Student: The target is a DUF4087 domain-containing protein from Bordetella, with this sequence: MKKIAFVLLAASSLIGAPSFAQDRESRCGWIENDMPSGMTLTDKDGNWTIATMTYAADGFDEHMPEVNAQEACGCLDVEVDKASKRVTRLFGGKVIQKKVCASDPSLR

The starting design is a 94-residue minibinder: EKIEAHFEKADDGTYVWIQIEEDGKKKAALLKIDKDGKAHYNKRERLFLAPHEELDISNIKLTLKEKDKEIEATLKFKYDGKDYEVKMKKEKNQ

Backbone model:
């Protein structure tokens, strides 16, 4: 009769393979521009950092739509890093009517 | 006249946000002080400044003092013909 030790080493060897977001996706929500805190997108999945005093997503200078207020509603084409909650690449986007975000239950 | 300032150290220098409110109007600047002590306006400033007006300052000098658990920063500049000195603190990474 053998005792089955519950300590199997193989299961723990699969931890730590980082998988950064490689996929371009459209994310829509509230864009807040509040320095020195920075510029963020808040969508159904949470709050994503686009830029700060010391950080900006790749492509920010070329592709970020003009946001002429502290708060706007928009859709951005991005790659994100879910671990750091940052936008890592920005491919484009647009500012849309605020009522779209204001009437979206997932953004309340 | 109200003055607000914030700094962040980075590998390529120190970034500074300065905001002055006069007569209900807010003016601000985002600067990078490089490792040689030279101040540069950050190109992204236009995207961050709304609704603030641009703050025009000169003679910019930043001095950093590292202490046991904090970094002190002293920013000197000239604005509207007057000399200013603003002191800032933040905790080191703990």
């Amino acid at each position: 009769m053998k005792k089955i030790a519950f300590v199997l080493l193989a299961a723990s060897s699969l931890i730590g393979a980082p998988s950064f977001a490689q996929d371009r996706e459209s994310r829509c929500g509230w864009i807040e521009n509040d320095m020195p805190s920075g510029m963020t997108l808040t969508d159904k999945d949470g709050n994503w950092t686009i830029a700060t005093m010391t950080y900006a997503a790749d492509g920010f200078d070329e592709h970020m739509p003009e946001v002429n207020a502290q708060e706007a509603c928009g859709c951005l084409d991005v790659e994100v890093d879910k671990a750091s909650k940052r936008v890592t690449r920005l491919f484009g986007g647009k500012v849309i009517q605020k009522k779209v975000c204001a009437s979206d239950p997932s953004l309340r | 006249e109200k003055i607000e300032a914030h700094f962040e150290k980075a590998d390529d220098g120190t970034y500074v946000w300065i905001q002055i409110e006069e007569d209900g109007k807010k003016k601000a600047a985002l600067l990078k002080i490089d490792k040689d002590g030279k101040a540069h306006y950050n190109k992204r400033e236009r995207l961050f400044l709304a609704p603030h007006e641009e703050l025009d300052i000169s003679n910019i000098k930043l001095t950093l003092k590292e202490k046991d658990k904090e970094i002190e920063a002293t920013l000197k500049f000239k604005y509207d013909g007057k000399d200013y000195e603003v002191k800032m603190k933040k905790e080191k990474n703990q």

Where do they meet?

Tutor: The binder's sheet lies against target loop residues Met35, Pro36, Met53 and Thr54. Its first helix meets the target's Asn33, Met39, Ala51 and Phe60, and the following loop reaches target Asn68 and Gln70. All structures and outcomes here are computed, so they predict binding without measuring it. Each mutant is built on, and compared with, the best design so far: the incumbent.

Student: What does F48W do? Binder Phe48 sits in the helix, against target Met35, Met39, Ala51 and Phe60, with a backbone hydrogen bond to Asn33.

Tutor: The predicted effect is neutral, so the starting design stays. Tryptophan keeps the hydrogen bond and trades target Met39 for Thr52 and Met53. The larger ring seems to be accommodated without benefit.

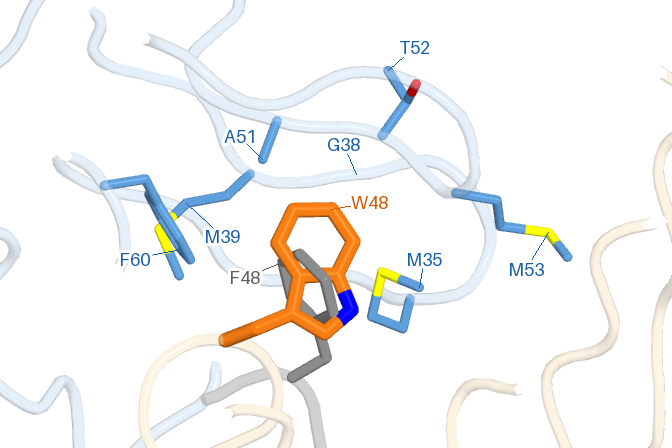
F48W beside target Met35, Met39 and Phe60, with the old side chain gray, the new one orange and target residues blue. Only one of the repeated predictions is pictured each time, with dashes for its possible hydrogen bonds; the discussion ignores those that don't recur across predictions.

Student: And F48L, at the same spot?

Tutor: It is predicted to improve binding and becomes the incumbent. Leucine keeps the same target partners, although binder Leu47 loses a backbone hydrogen bond to target Asn33. The contacts don't explain the gain; perhaps a branched aliphatic group fits this methionine-rich patch more comfortably than a ring.

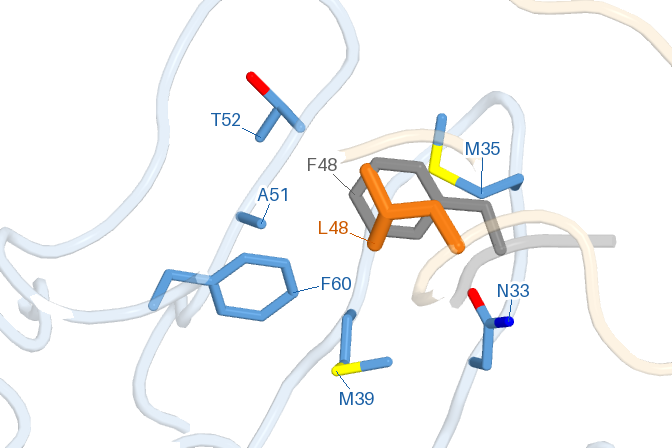
F48L with target Asn33, Met35, Met39 and Phe60.

Student: What about A50Q with P51G, in the binder's loop? Ala50 touches target Asn68 and has a backbone hydrogen bond to Asn33, while Pro51 rests against Gln70.

Tutor: This mutant underperforms in silico. Gln50 exchanges the Asn33 bond for bonds to the backbone of target Val67 and Asn68, and Gly51 only grazes Gln70. Extra bulk or a looser loop could be responsible.

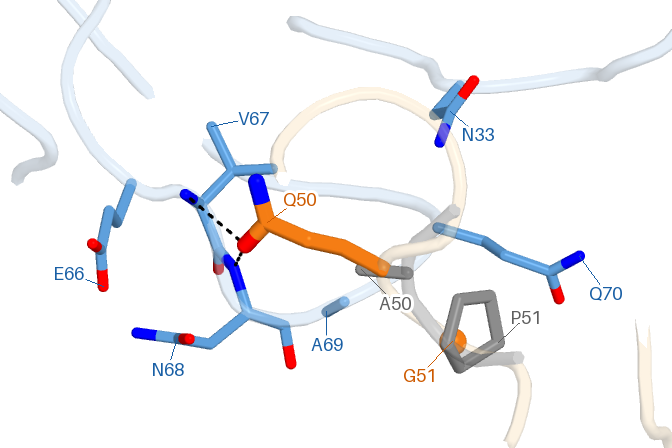
A50Q and P51G with target Asn33 and the stretch from Glu66 to Gln70.

Student: How does Q19E fare? Binder Gln19, on the second strand, has no lasting contact with the target.

Tutor: Predicted binding is essentially unchanged, and the incumbent stays. Glutamate makes no regular contact either, so its charge probably matters little here.

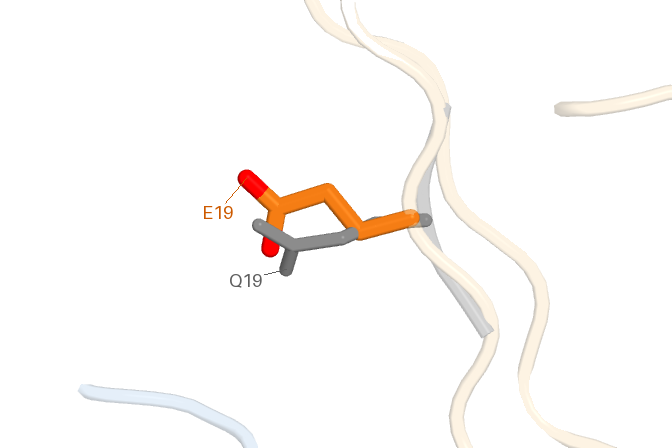
Q19E, with no target residue near enough to draw.

Student: Suppose we combine P51D and D56E? Both are binder loop positions: Pro51 touches target Gln70, and Asp56 has no regular partner.

Tutor: The predicted effect is positive, and both carry forward. Asp51 merely brushes target Asn68, Ala69 and Gln70, and Glu56 remains uninvolved. Elsewhere, binder Arg44 gains hydrogen bonds to the backbone of target Thr52 and Met53, while binder Ala50 swaps its bond to Asn33 for simple contact. The helix may settle differently, but neither replacement can be credited alone.

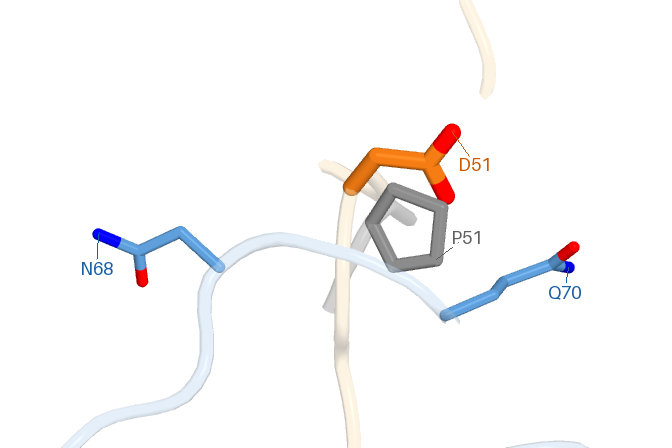
P51D with target Asn68 and Gln70.

Student: What of H6Y with A50Q? Binder His6, on the first strand, touches target Pro36, and Ala50 now lies against Asn33, Ala69 and Gln70.

Tutor: That is a far poorer predicted binder. Tyr6 adds target Met35, while Gln50 moves to Glu66 and Val67, bonding to the latter's backbone. Binder Trp17 loses target Pro36, and Leu48 loses Phe60, so the larger residues may disturb neighboring hydrophobic contacts.

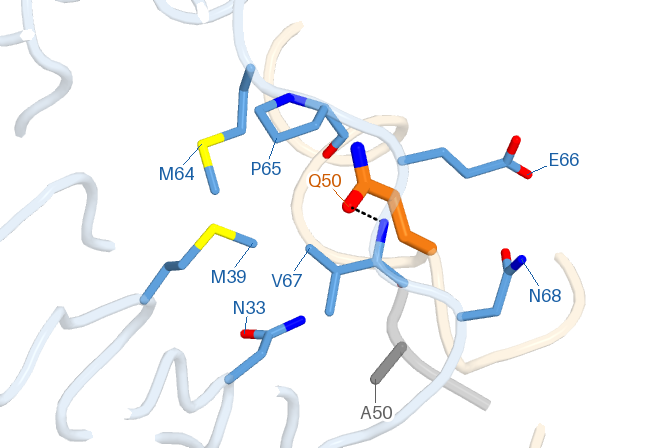
A50Q with target Asn33, Glu66 and Val67, as modelled alongside H6Y.

Student: And A50Q alone, replacing that same alanine?

Tutor: It is predicted to impair binding, though less than the pair, suggesting that H6Y adds harm there. Glutamine bonds to the backbone of target Asn33 but gives up Ala69 and Gln70. A new hydrogen bond apparently cannot make up for the alanine's fit.

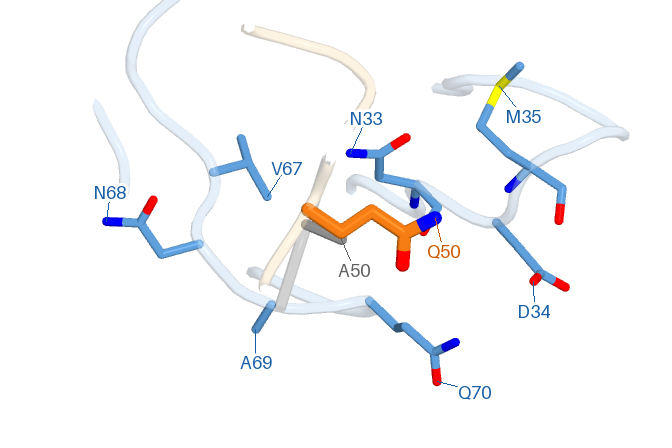
A50Q with target Asn33, Ala69 and Gln70.

Student: What does N42S do? Binder Asn42 is in the loop before the helix, without a consistent target contact.

Tutor: It outperforms the incumbent in silico and takes its place. Serine has no regular partner either, but binder Leu47 regains its backbone hydrogen bond to target Asn33, while Arg44 loses its bond to Thr52. Any benefit is probably indirect, perhaps through how the helix begins.

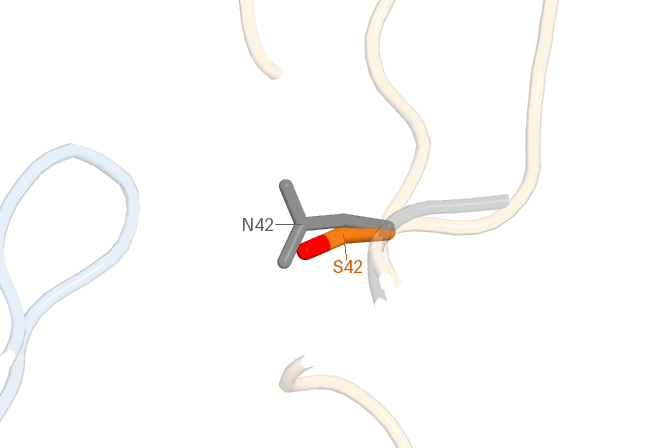
N42S, with no target residue close enough to show.

Student: How about R46E with A50L? Binder Arg46, in the helix, forms a salt bridge with target Glu66, and Ala50 still touches Asn33, Ala69 and Gln70.

Tutor: The predicted effect is strongly negative. Glu46 drops out of contact, and Leu50 touches only target Asn68. Reversing the charge removes an attraction and leucine may crowd the loop, but this pair cannot separate the two.

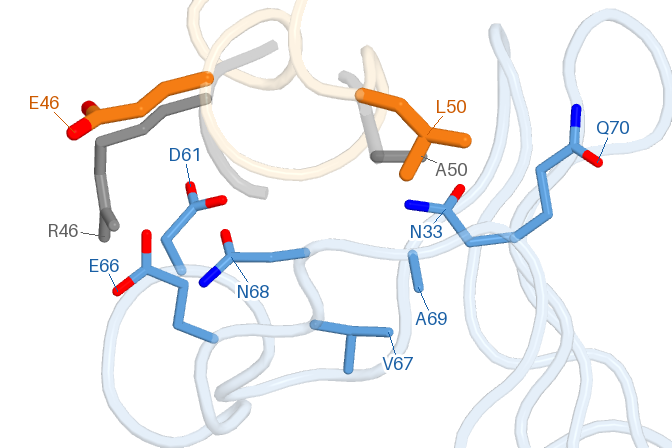
R46E and A50L with target Asn33, Glu66, Asn68 and Gln70.

Student: Then E8D with L48Y? Binder Glu8, on the first strand, lies against target Met53, and Leu48 against Met35, Met39 and Phe60.

Tutor: Together they are predicted to impair binding severely. Asp8 shifts to target Thr54, and Tyr48 leaves the hydrophobic patch, just skimming Asn33. Phenylalanine and tryptophan both occupy that patch, so tyrosine's hydroxyl is a likelier problem than its size, though the shorter Asp8 may contribute.

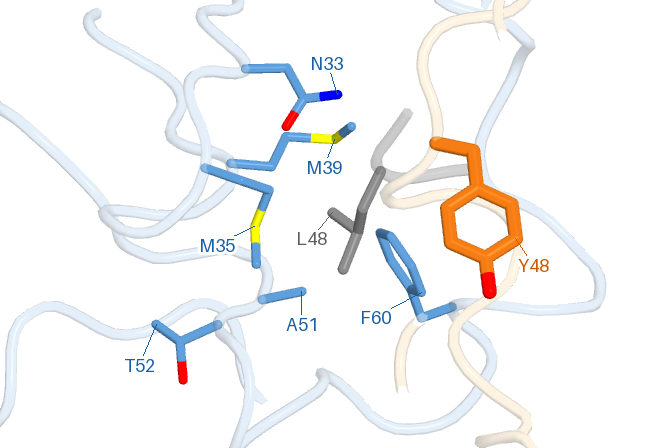
L48Y with target Asn33, Met35, Met39 and Phe60.

Student: And E8W with L48T, replacing the same residues?

Tutor: This mutant underperforms badly in silico. The prediction gives no reliable arrangement of the complex, so there are no new contacts to interpret or to pin on either replacement.

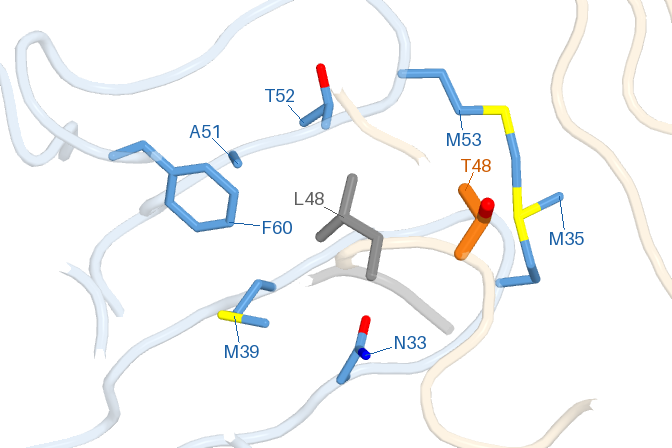
L48T with target Met35, Met39, Met53 and Phe60.

Student: What about W17Y? Binder Trp17, on the second strand, covers target Met35, Pro36 and Met53.

Tutor: It is a poorer predicted binder. Tyrosine keeps those partners, but the binder's helix loses contacts: Arg46 its salt bridge to target Glu66, Leu47 its bond to Asn33, and Arg44 its touch on Phe60. Despite some new contacts from the arginines, the broader tryptophan ring may seat the binder better.

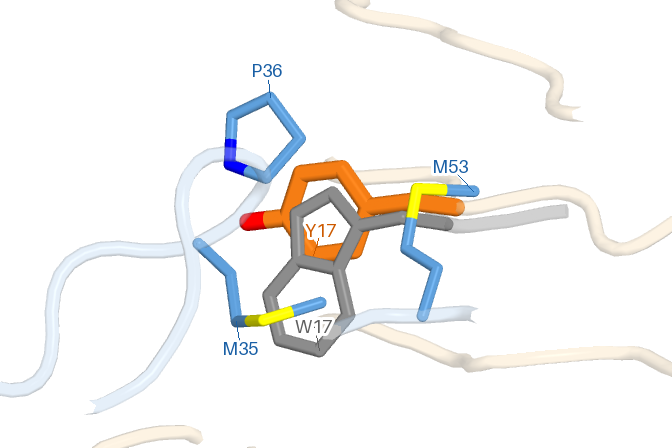
W17Y with target Met35, Pro36 and Met53.

Student: How does E8F fare, where binder Glu8 meets target Met53?

Tutor: The predicted effect is sharply negative. Phenylalanine touches target Thr54 instead, and the backbone bond to target Asn33 passes from binder Leu47 to Leu48. A ring might seem a natural partner for methionine, but glutamate's long, flexible chain may fit this spot better.

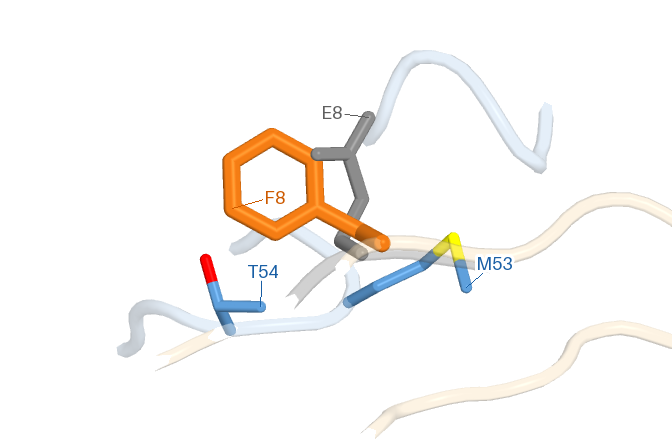
E8F with target Met53 and Thr54.

Student: What of A50K, where binder Ala50 meets target Asn33, Ala69 and Gln70?

Tutor: Lysine is predicted to impair binding greatly. Its partners are the same, so the contacts offer no explanation. Its length or charge may be awkward so close to the target.

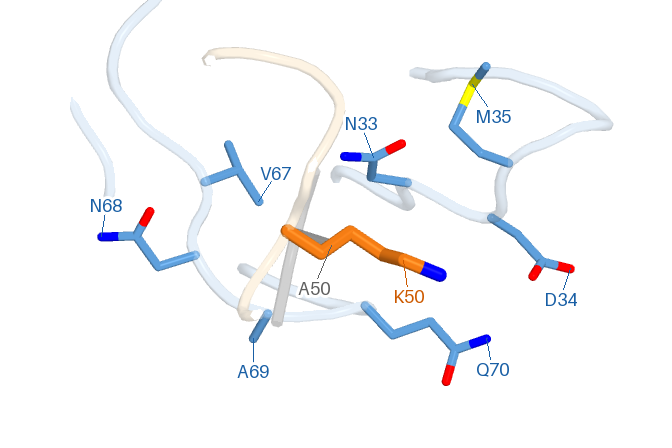
A50K with target Asn33, Ala69 and Gln70.

Student: And L47D with L64I? Binder Leu47, in the helix, touches target Phe60, Asp61 and Glu66, besides its backbone bond to Asn33. Binder Leu64, on the fifth strand, has no regular target partner.

Tutor: The pair makes a much poorer predicted binder. Asp47 keeps target Phe60 but brings negative charge close to Asp61, and both the Asn33 bond and binder Arg46's salt bridge disappear. Ile64 stays uninvolved. Repulsion is the likely cause, although L47D is not isolated.

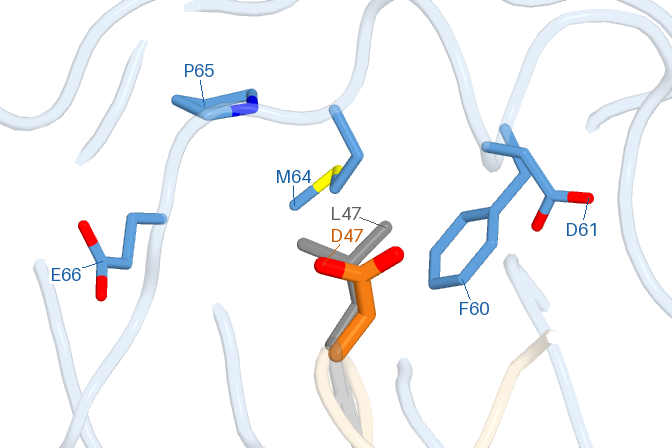
L47D with target Phe60, Asp61 and Glu66.

Student: What does A10H do? Binder Ala10, on the first strand, touches target Thr54.

Tutor: It underperforms by a wide margin in silico. Histidine still touches Thr54, but binder Leu47 loses its bond to target Asn33. The ring may need more room than is available, nudging the binder out of place.

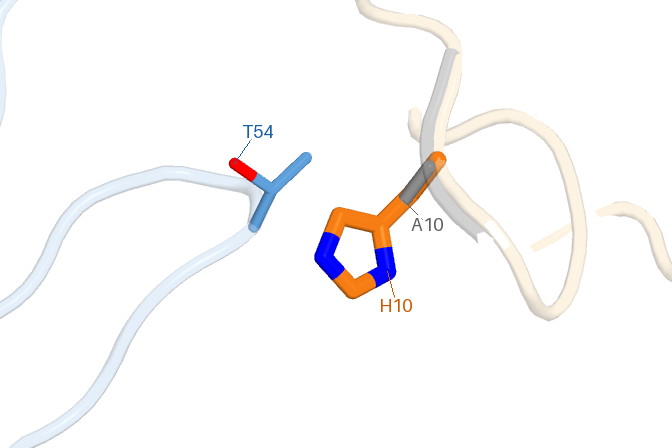
A10H with target Thr54.

Student: How about L48T by itself, where binder Leu48 meets target Met35, Met39 and Phe60?

Tutor: Its predicted effect is heavily negative. Threonine holds no lasting target contact, probably because it is too short and polar for this patch. It could therefore account for the result with E8W, leaving that tryptophan's own effect unknown.

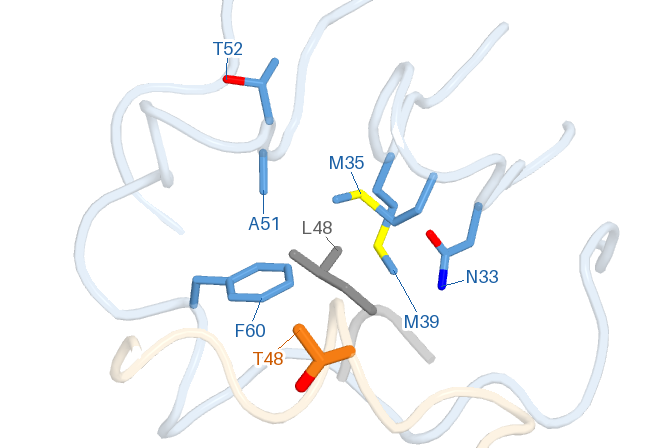
L48T with target Met35, Met39 and Phe60.

Student: And A50L alone, with binder Ala50 against target Asn33, Ala69 and Gln70?

Tutor: It is a far poorer predicted binder. Leucine keeps those partners and adds target Asn68, yet binder Leu47 loses its bond to Asn33. Polar, charged and hydrophobic replacements all lose here, which points to size. It also means the earlier pairing cannot establish what R46E costs.

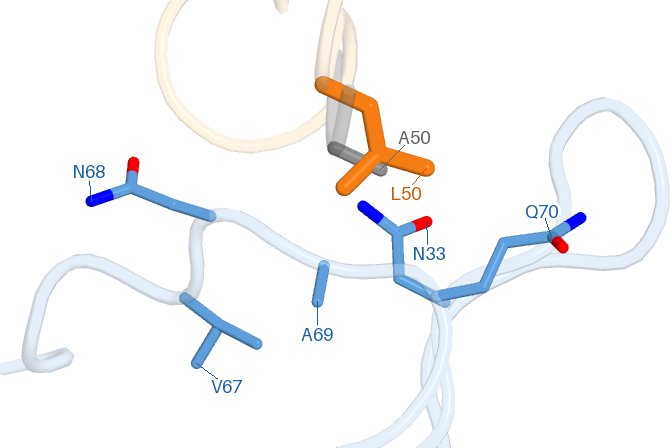
A50L with target Asn33, Asn68, Ala69 and Gln70.

Student: What about L48A, again where binder Leu48 meets target Met35, Met39 and Phe60?

Tutor: It is predicted to impair binding substantially. Alanine only brushes Met35. Binder Leu47 shifts toward that residue, leaving target Asp61 and Glu66, and Arg46 loses its salt bridge. Being nonpolar seems insufficient without the reach to fill the patch.

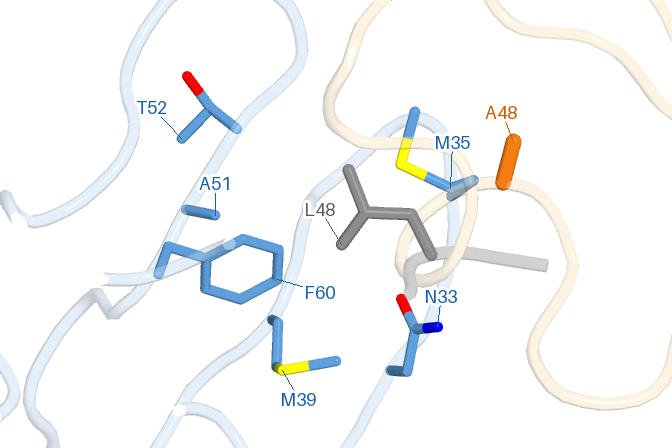
L48A with target Met35, Met39 and Phe60.

Student: Which design is best overall?

Tutor: The one carrying F48L, P51D, D56E and N42S. It is a far better predicted binder than the start, with a confidently modelled interface. Its sequence is: EKIEAHFEKADDGTYVWIQIEEDGKKKAALLKIDKDGKAHYSKRERLLLADHEELEISNIKLTLKEKDKEIEATLKFKYDGKDYEVKMKKEKNQ

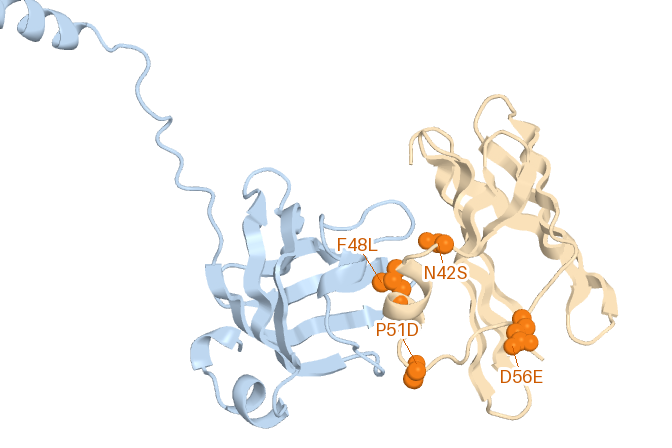
The final complex, with the target pale blue, the binder pale orange and side chains that differ from the start as orange spheres.

Student: So what does this target want from a binder?

Tutor: The predictions favor a sizable hydrophobic side chain at binder position 48, against target Met35, Met39 and Phe60. Leucine does best, phenylalanine and tryptophan trail it, and short residues lose the patch. On the sheet, they favor Trp17 over target Met35, Pro36 and Met53, and Glu8 beside Met53. Binder positions 10 and 50 appear to need something small, with alanine beating every alternative tried.

Near the target's acidic Asp61 and Glu66, the predictions favor keeping binder Leu47 and Arg46 and avoiding negative charge, though that evidence comes from paired replacements. Binder Ser42, and Asp51 together with Glu56, seem to help indirectly. Avoid adding bulk merely to gain contacts: at positions 8, 10 and 50, the larger side chains tried singly still reach the target, yet all are predicted to bind worse.